# Side-chain requirements of an antibody interface with a HindI-like domain

A glutamate on a loop between helices was the most distinctive residue of the target site, held by backbone hydrogen bonds from the antibody's CDR-H2. The target was a Eubacteriales protein containing a type I restriction enzyme HindI endonuclease subunit-like C-terminal domain, and the binder was an antibody Fv.

Target sequence: MLPETKVHQSQMELTYEEKAFFDVLTADPEVIKSMESDILIKIAKELAKTIRDNLSHAWHEKAQTQAKMRKEIKRLLRKYDYPPNKSEKAIQQVLEQARLQCIYNKSLVAK

Starting design: VH: EVKLQESGGGLVQPGGSLKLSCATSGFTFSSYYMYWVRQTPEKRLEWVAYIKAKSGNTYYPDTVKGRFTISRDNAKNTLYLQMSRLKSEDTAMYYCARQLRRGVLEYWGQGTTVTVSS VL: DIVLTQSPSSLSASLGDTITITCHASQNIEDYLSWYQQKPGNIPKLLIYKDGTLHTGVPSRFSGSGSGTGFTLTISSLQPEDIATYYCQQSYTSDITFGGGTKLEIK

All structures and binding effects described here were computed, and none was measured. Residues are numbered sequentially along each chain. Initially, the heavy chain gripped target Glu36 and its neighbours and reached target Asp81 through CDR-H3, while the light chain faced the stretch from target Lys74 to Asn85. Each candidate was made from, and compared with, the baseline, meaning the best design up to that point.

## 1. Light-chain Tyr92Gln

Tyr92 in CDR-L3 rested against target Pro84 and Asn85. Following Tyr92Gln, predicted binding was greatly reduced, and the change was discarded. The complex could not be modelled reliably, leaving the new contacts unknown. A flexible, polar amide was probably a poor substitute for a broad ring against proline.

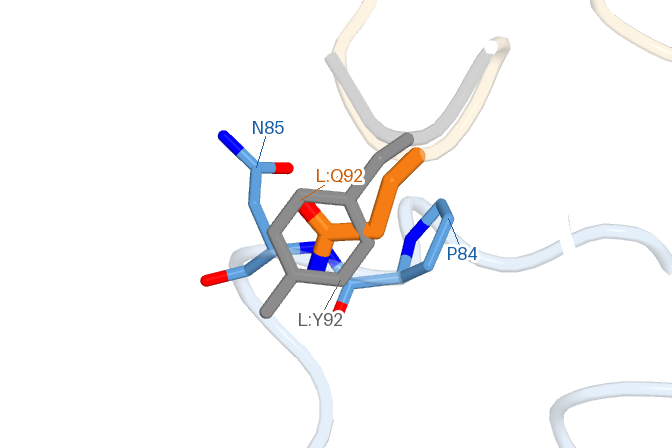
Light-chain Tyr92Gln beside target Pro84 and Asn85, with the old side chain gray, the new one orange and target residues blue. In every panel, a dashed line is a polar contact in that particular model; a bond that most other predictions lack is treated as absent in the text.

## 2. Heavy-chain Lys54Ser

Lys54 in CDR-H2 formed a salt bridge with target Asp38 and lay against Glu36, which its backbone also hydrogen-bonded. The predicted effect of Lys54Ser on binding was neutral, so lysine stayed. Serine lost the bridge but kept the backbone bond and added a side-chain bond to target Glu36, which may have compensated.

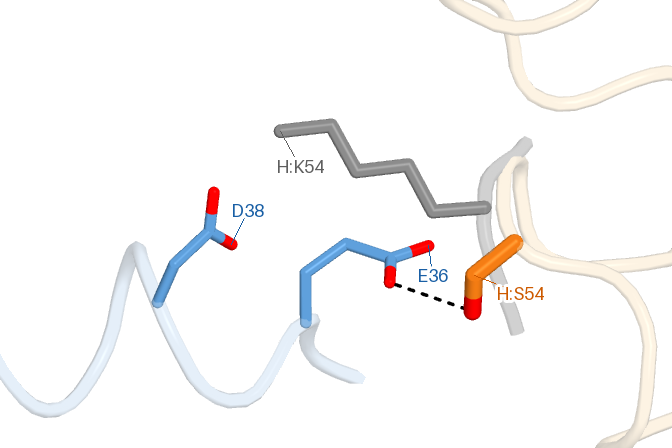
Heavy-chain Lys54Ser with target Glu36 and Asp38.

## 3. Light-chain Asp31Glu

Asp31 in CDR-L1 made a salt bridge with target Arg78. Computed binding strength for the Asp31Glu variant seemed lower than for the baseline, which was retained. Glutamate preserved that bridge, but another, between light-chain Lys50 and target Asp81, disappeared. The extra methylene may have unsettled the surrounding arrangement of charges.

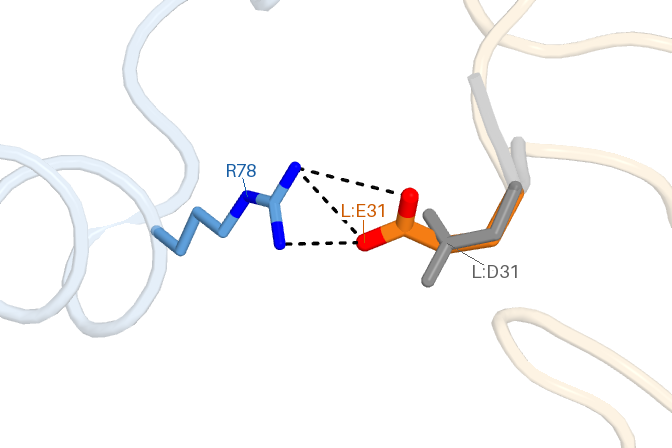
Light-chain Asp31Glu with target Arg78.

## 4. Heavy-chain Ser55Asp

Ser55 in CDR-H2 hydrogen-bonded to target Glu36 through its backbone. After Ser55Asp, the antibody was predicted to bind much as before, and serine was kept. Aspartate maintained the bond, touched target Glu36 and bonded to the backbone of target Ser37. Placing its negative charge beside the glutamate plausibly cancelled those gains.

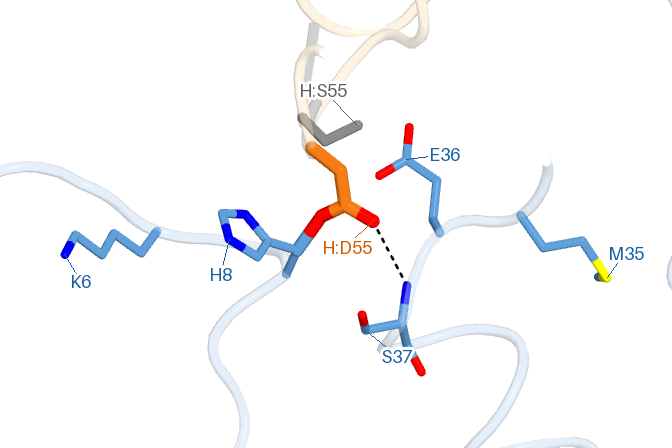
Heavy-chain Ser55Asp near target Met35, Glu36 and Ser37.

## 5. Heavy-chain Tyr59Phe

Tyr59 in CDR-H2 leaned on target Lys33 and hydrogen-bonded to its backbone. In the presence of Tyr59Phe, modelled binding appeared enhanced, and this candidate became the baseline.

Phenylalanine covered both target Lys33 and Ser34, while heavy-chain Asn57 took up a bond to the Lys33 backbone. Heavy-chain Lys52 gave up its bond to target Ile32 and its packing against Lys33. Removing the hydroxyl perhaps let the ring settle more closely while a neighbour satisfied the target backbone.

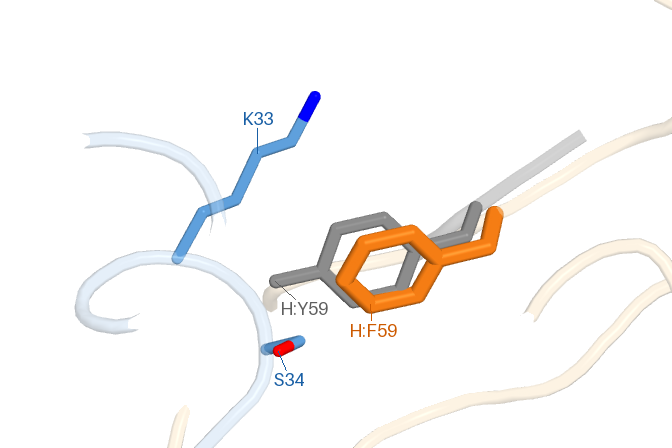
Heavy-chain Tyr59Phe with target Lys33 and Ser34.

## 6. Heavy-chain Lys52Leu

Lys52 in CDR-H2 bonded to the backbone of target Lys33 and Met35 and ran alongside Ser34, Met35 and Glu36. When Lys52Leu was introduced, the predicted complex was tighter, and the change was carried forward.

Leucine kept the packing without the hydrogen bonds. Heavy-chain Ser55 regained its backbone bond to target Glu36, although heavy-chain Tyr33 lost its bond to target Ser34. Shielding a charged amine from water is costly, so leucine may have filled the same space more cheaply.

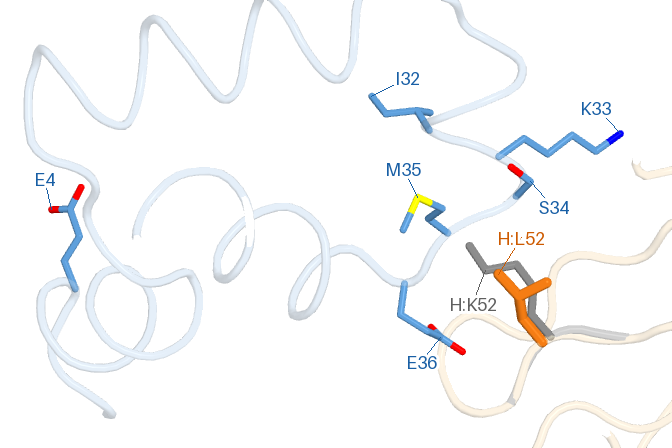
Heavy-chain Lys52Leu against target Ile32 through Glu36.

## 7. Heavy-chain Ser31Asp

Ser31 in CDR-H1 had no persistent contact with the target. Following Ser31Asp, predicted binding was essentially unaltered, and the baseline stood. Aspartate likewise found no partner, suggesting that the position lay outside the interface. Elsewhere, light-chain Glu30 came near the similarly charged target Glu88, without evident cost.

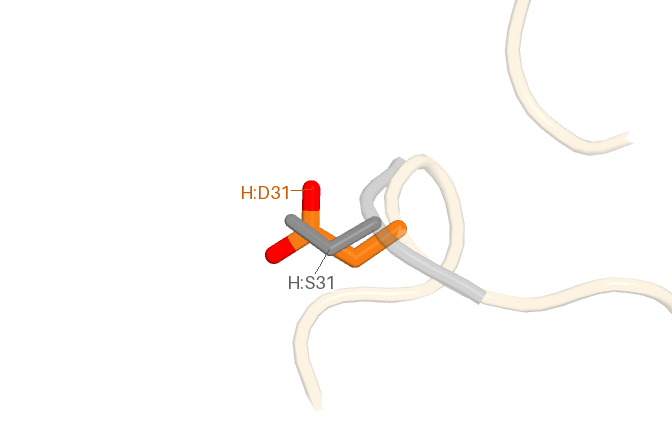
Heavy-chain Ser31Asp, with no target residue near enough to be drawn.

## 8. Light-chain Asp31Pro

In the baseline, Asp31 still paired with target Arg78. The computed effect of Asp31Pro on binding was negative, and the change was dropped. Proline only grazed the arginine, which also lost its packing with light-chain Lys50 and a salt bridge with light-chain Asp51. Removal of the acid probably contributed, and, as with glutamate, the disturbance extended to neighbouring charged residues.

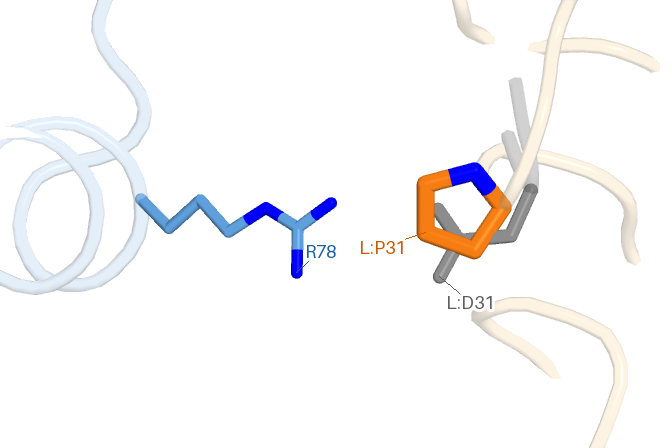
Light-chain Asp31Pro with target Arg78.

## 9. Light-chain Tyr92His

The Tyr92 ring lay over target Pro84 and Asn85. Predicted binding strength for the Tyr92His variant was lower than for the baseline, so tyrosine remained. Histidine contacted both residues and added a backbone-to-backbone bond with Asn85, but target Arg78 lost contacts with light-chain Lys50 and Asp51. Together with the larger penalty for glutamine, this suggested that a smaller, more polar ring replaced tyrosine only in part.

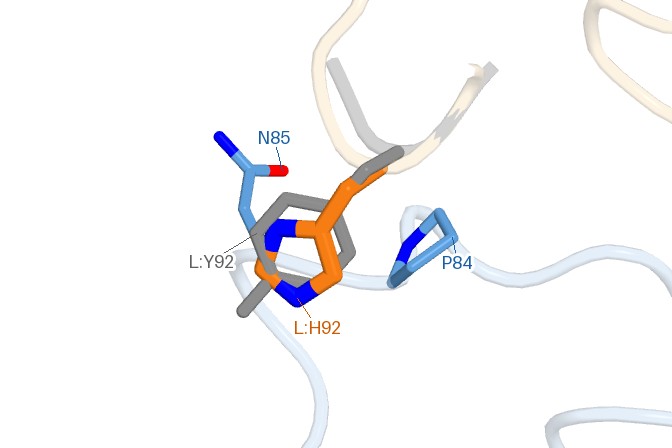
Light-chain Tyr92His with target Pro84 and Asn85.

## 10. Heavy-chain Leu52Ile and light-chain Asp31Glu

Heavy-chain Leu52 touched target Ser34, Met35 and Glu36, and light-chain Asp31 bridged to target Arg78. After Leu52Ile and Asp31Glu, the antibody was expected to bind more loosely, and neither was kept.

Isoleucine no longer reached target Met35. Glutamate held its bridge, but light-chain Lys50 and Asp51 again lost contacts with target Arg78. Because Asp31Glu alone had been unfavourable on an earlier baseline, the contribution of isoleucine remained uncertain.

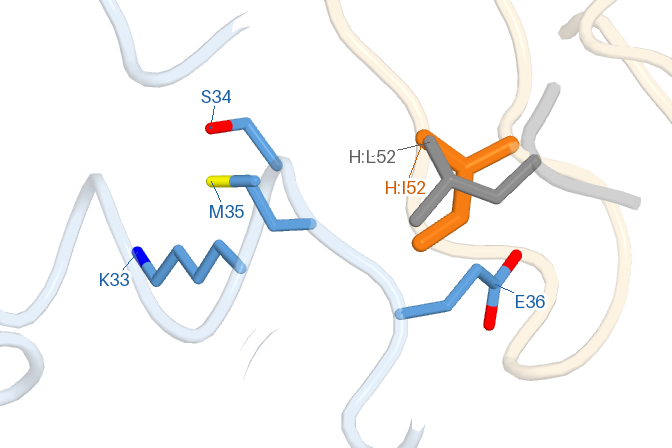
Heavy-chain Leu52Ile against target Lys33 through Glu36.

## 11. Heavy-chain Lys54Arg and Phe59Leu

Lys54 engaged target Glu36 and Asp38, while Phe59 covered target Lys33 and Ser34. In the presence of Lys54Arg and Phe59Leu, modelled binding appeared unaffected, and the baseline was retained. Arginine reproduced the lysine contacts. Leucine touched only target Ser34, and heavy-chain Asn57 gained a bond to the target Ile32 backbone. Both changes may have been tolerated, although opposing effects could not be excluded.

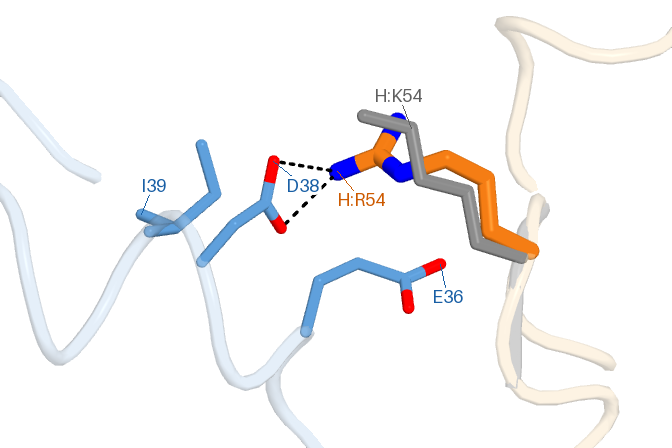
Heavy-chain Lys54Arg with target Glu36, Asp38 and Ile39.

## 12. Light-chain Ser91Thr

Ser91 in CDR-L3 made only glancing contact with target Pro84. When Ser91Thr was introduced, the predicted complex was about as tight as before, and the change was not adopted. Threonine was equally peripheral, so its added methyl group presumably found little target surface to cover.

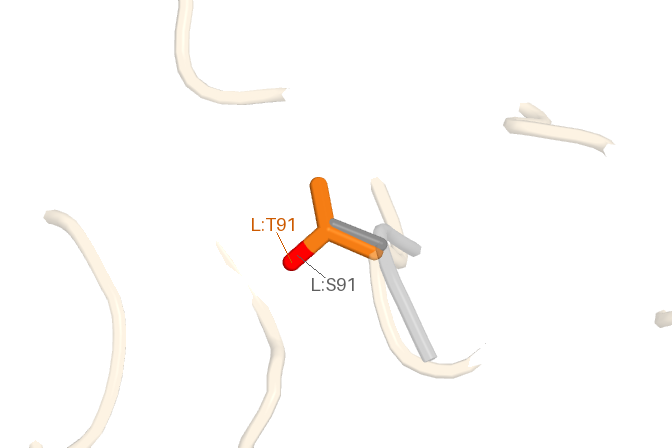
Light-chain Ser91Thr, with no target residue close enough to be shown.

## 13. Heavy-chain Asn57Gln

Asn57 in CDR-H2 sat against target Lys33 and hydrogen-bonded to its backbone. Following Asn57Gln, computed binding was reduced, and asparagine stayed. Glutamine still touched the lysine but lost the bond. Since both side chains end in an amide, the longer one probably placed that group out of register.

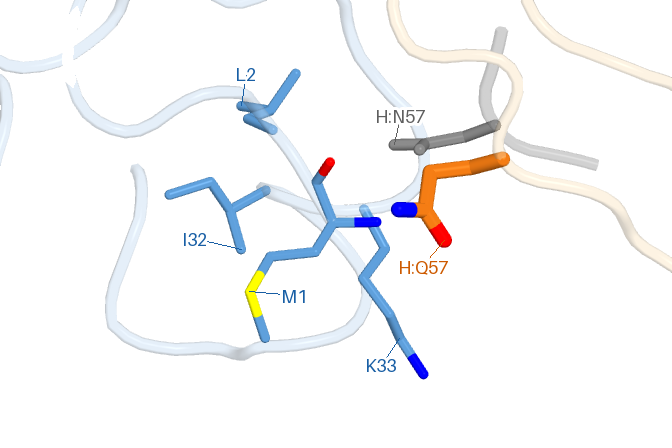
Heavy-chain Asn57Gln near target Ile32 and Lys33.

## 14. Heavy-chain Tyr50Trp and light-chain Lys50Arg

Heavy-chain Tyr50 in CDR-H2 scarcely reached target Ser34. Light-chain Lys50 in CDR-L2 bridged to target Asp81 and lay against the like-charged Arg78. The predicted effect of Tyr50Trp with Lys50Arg was positive, and both entered the baseline.

Tryptophan packed against target Ser34, while arginine kept the Asp81 bridge and remained near Arg78 without resting on it. Heavy-chain Arg102 gained hydrogen bonds to target Ser34, and the heavy-chain Thr58 backbone bonded to target Lys33. Fuller enclosure of Ser34 or better spacing of the positive charges could explain the gain, but neither change was tested alone.

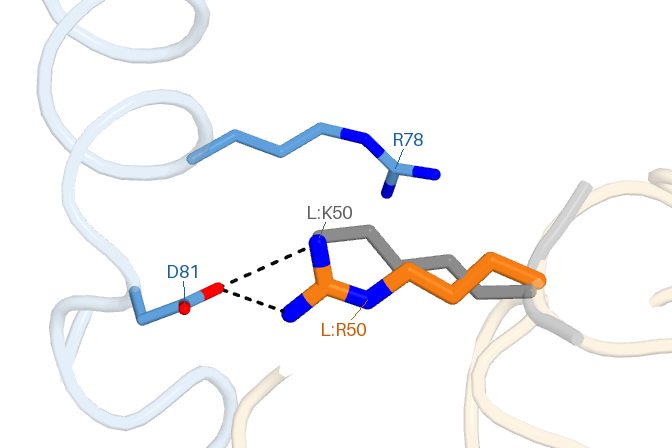
Light-chain Lys50Arg with target Arg78 and Asp81.

## 15. Light-chain Tyr32Asn

Tyr32 in CDR-L1 hydrogen-bonded to target Arg78 and touched Pro84. Computed binding strength for the Tyr32Asn variant seemed level with the baseline, which was kept. Asparagine preserved the proline contact but lost the bond, while light-chain Arg50 came to rest on target Arg78. That bond was apparently dispensable, perhaps because the target arginine had other partners.

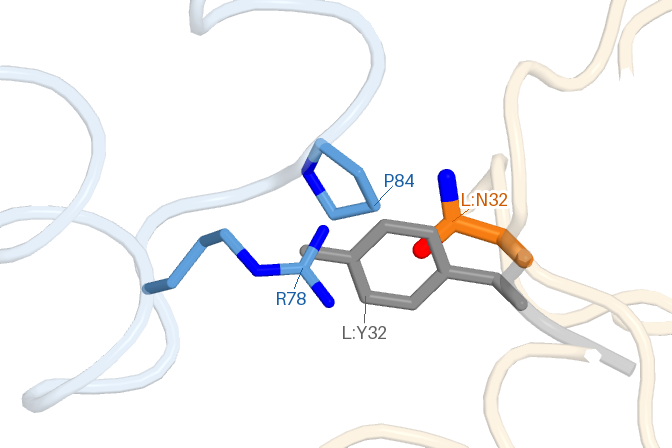
Light-chain Tyr32Asn with target Arg78 and Pro84.

## 16. Heavy-chain Asn57Trp

Asn57 still touched target Lys33 and bonded to its backbone. After Asn57Trp, the antibody was predicted to bind more loosely, and the change was rejected. Tryptophan lay against the lysine without the bond, and heavy-chain Thr58 also lost its bond to that residue. As with glutamine, a larger side chain seemed unable to reproduce the hydrogen-bond geometry of asparagine.

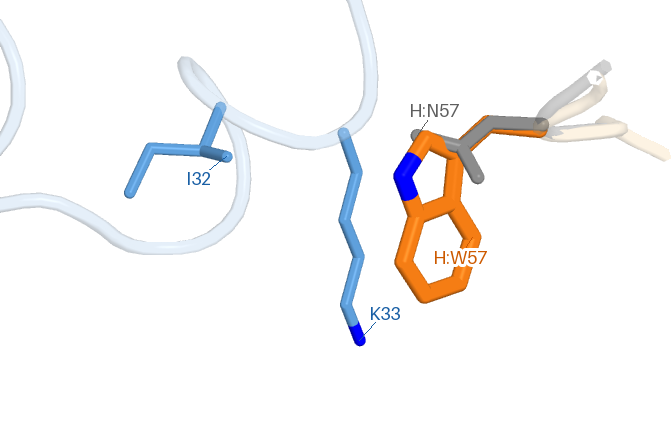
Heavy-chain Asn57Trp with target Ile32 and Lys33.

## The resulting design

Candidate 14 was the best overall, carrying heavy-chain Tyr50Trp, Lys52Leu and Tyr59Phe with light-chain Lys50Arg. It was predicted to bind far better than the starting design, and its interface was modelled with confidence.

Final design: VH: EVKLQESGGGLVQPGGSLKLSCATSGFTFSSYYMYWVRQTPEKRLEWVAWILAKSGNTFYPDTVKGRFTISRDNAKNTLYLQMSRLKSEDTAMYYCARQLRRGVLEYWGQGTTVTVSS VL: DIVLTQSPSSLSASLGDTITITCHASQNIEDYLSWYQQKPGNIPKLLIYRDGTLHTGVPSRFSGSGSGTGFTLTISSLQPEDIATYYCQQSYTSDITFGGGTKLEIK

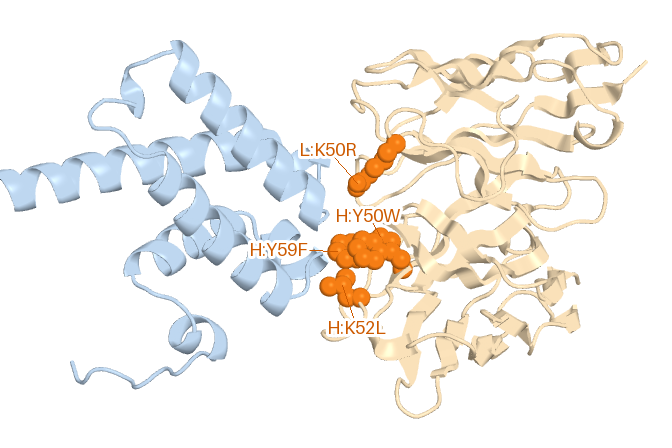
The final complex, with the target pale blue, the binder pale orange and side chains that differ from the start as orange spheres.

## What the predictions favoured

Along target Lys33 to Glu36, the predictions favoured hydrophobic packing beside well-placed hydrogen bonds. Heavy-chain Leu52 and Phe59 each outperformed a more polar predecessor, whereas heavy-chain Trp50 was supported only jointly with light-chain Arg50. The backbone of heavy-chain residues 53 to 55 held target Glu36, leaving latitude in the side chains at 54 and 55. Heavy-chain position 57 called for the short amide of asparagine.

Along target Arg78 to Asn85, the preferred arrangement placed a short acid at light-chain 31 against Arg78, a basic residue at light-chain 50 against Asp81, and tyrosine at light-chain 92 over Pro84 and Asn85. Heavy-chain Arg101 and Arg102 also engaged this region but were never varied. Heavy-chain 31 and light-chain 32 and 91 tolerated the replacements tried.

The changes to avoid, on these predictions, were enlarging heavy-chain Asn57, lengthening light-chain Asp31 or replacing it with proline, and exchanging light-chain Tyr92 for a smaller, more polar residue.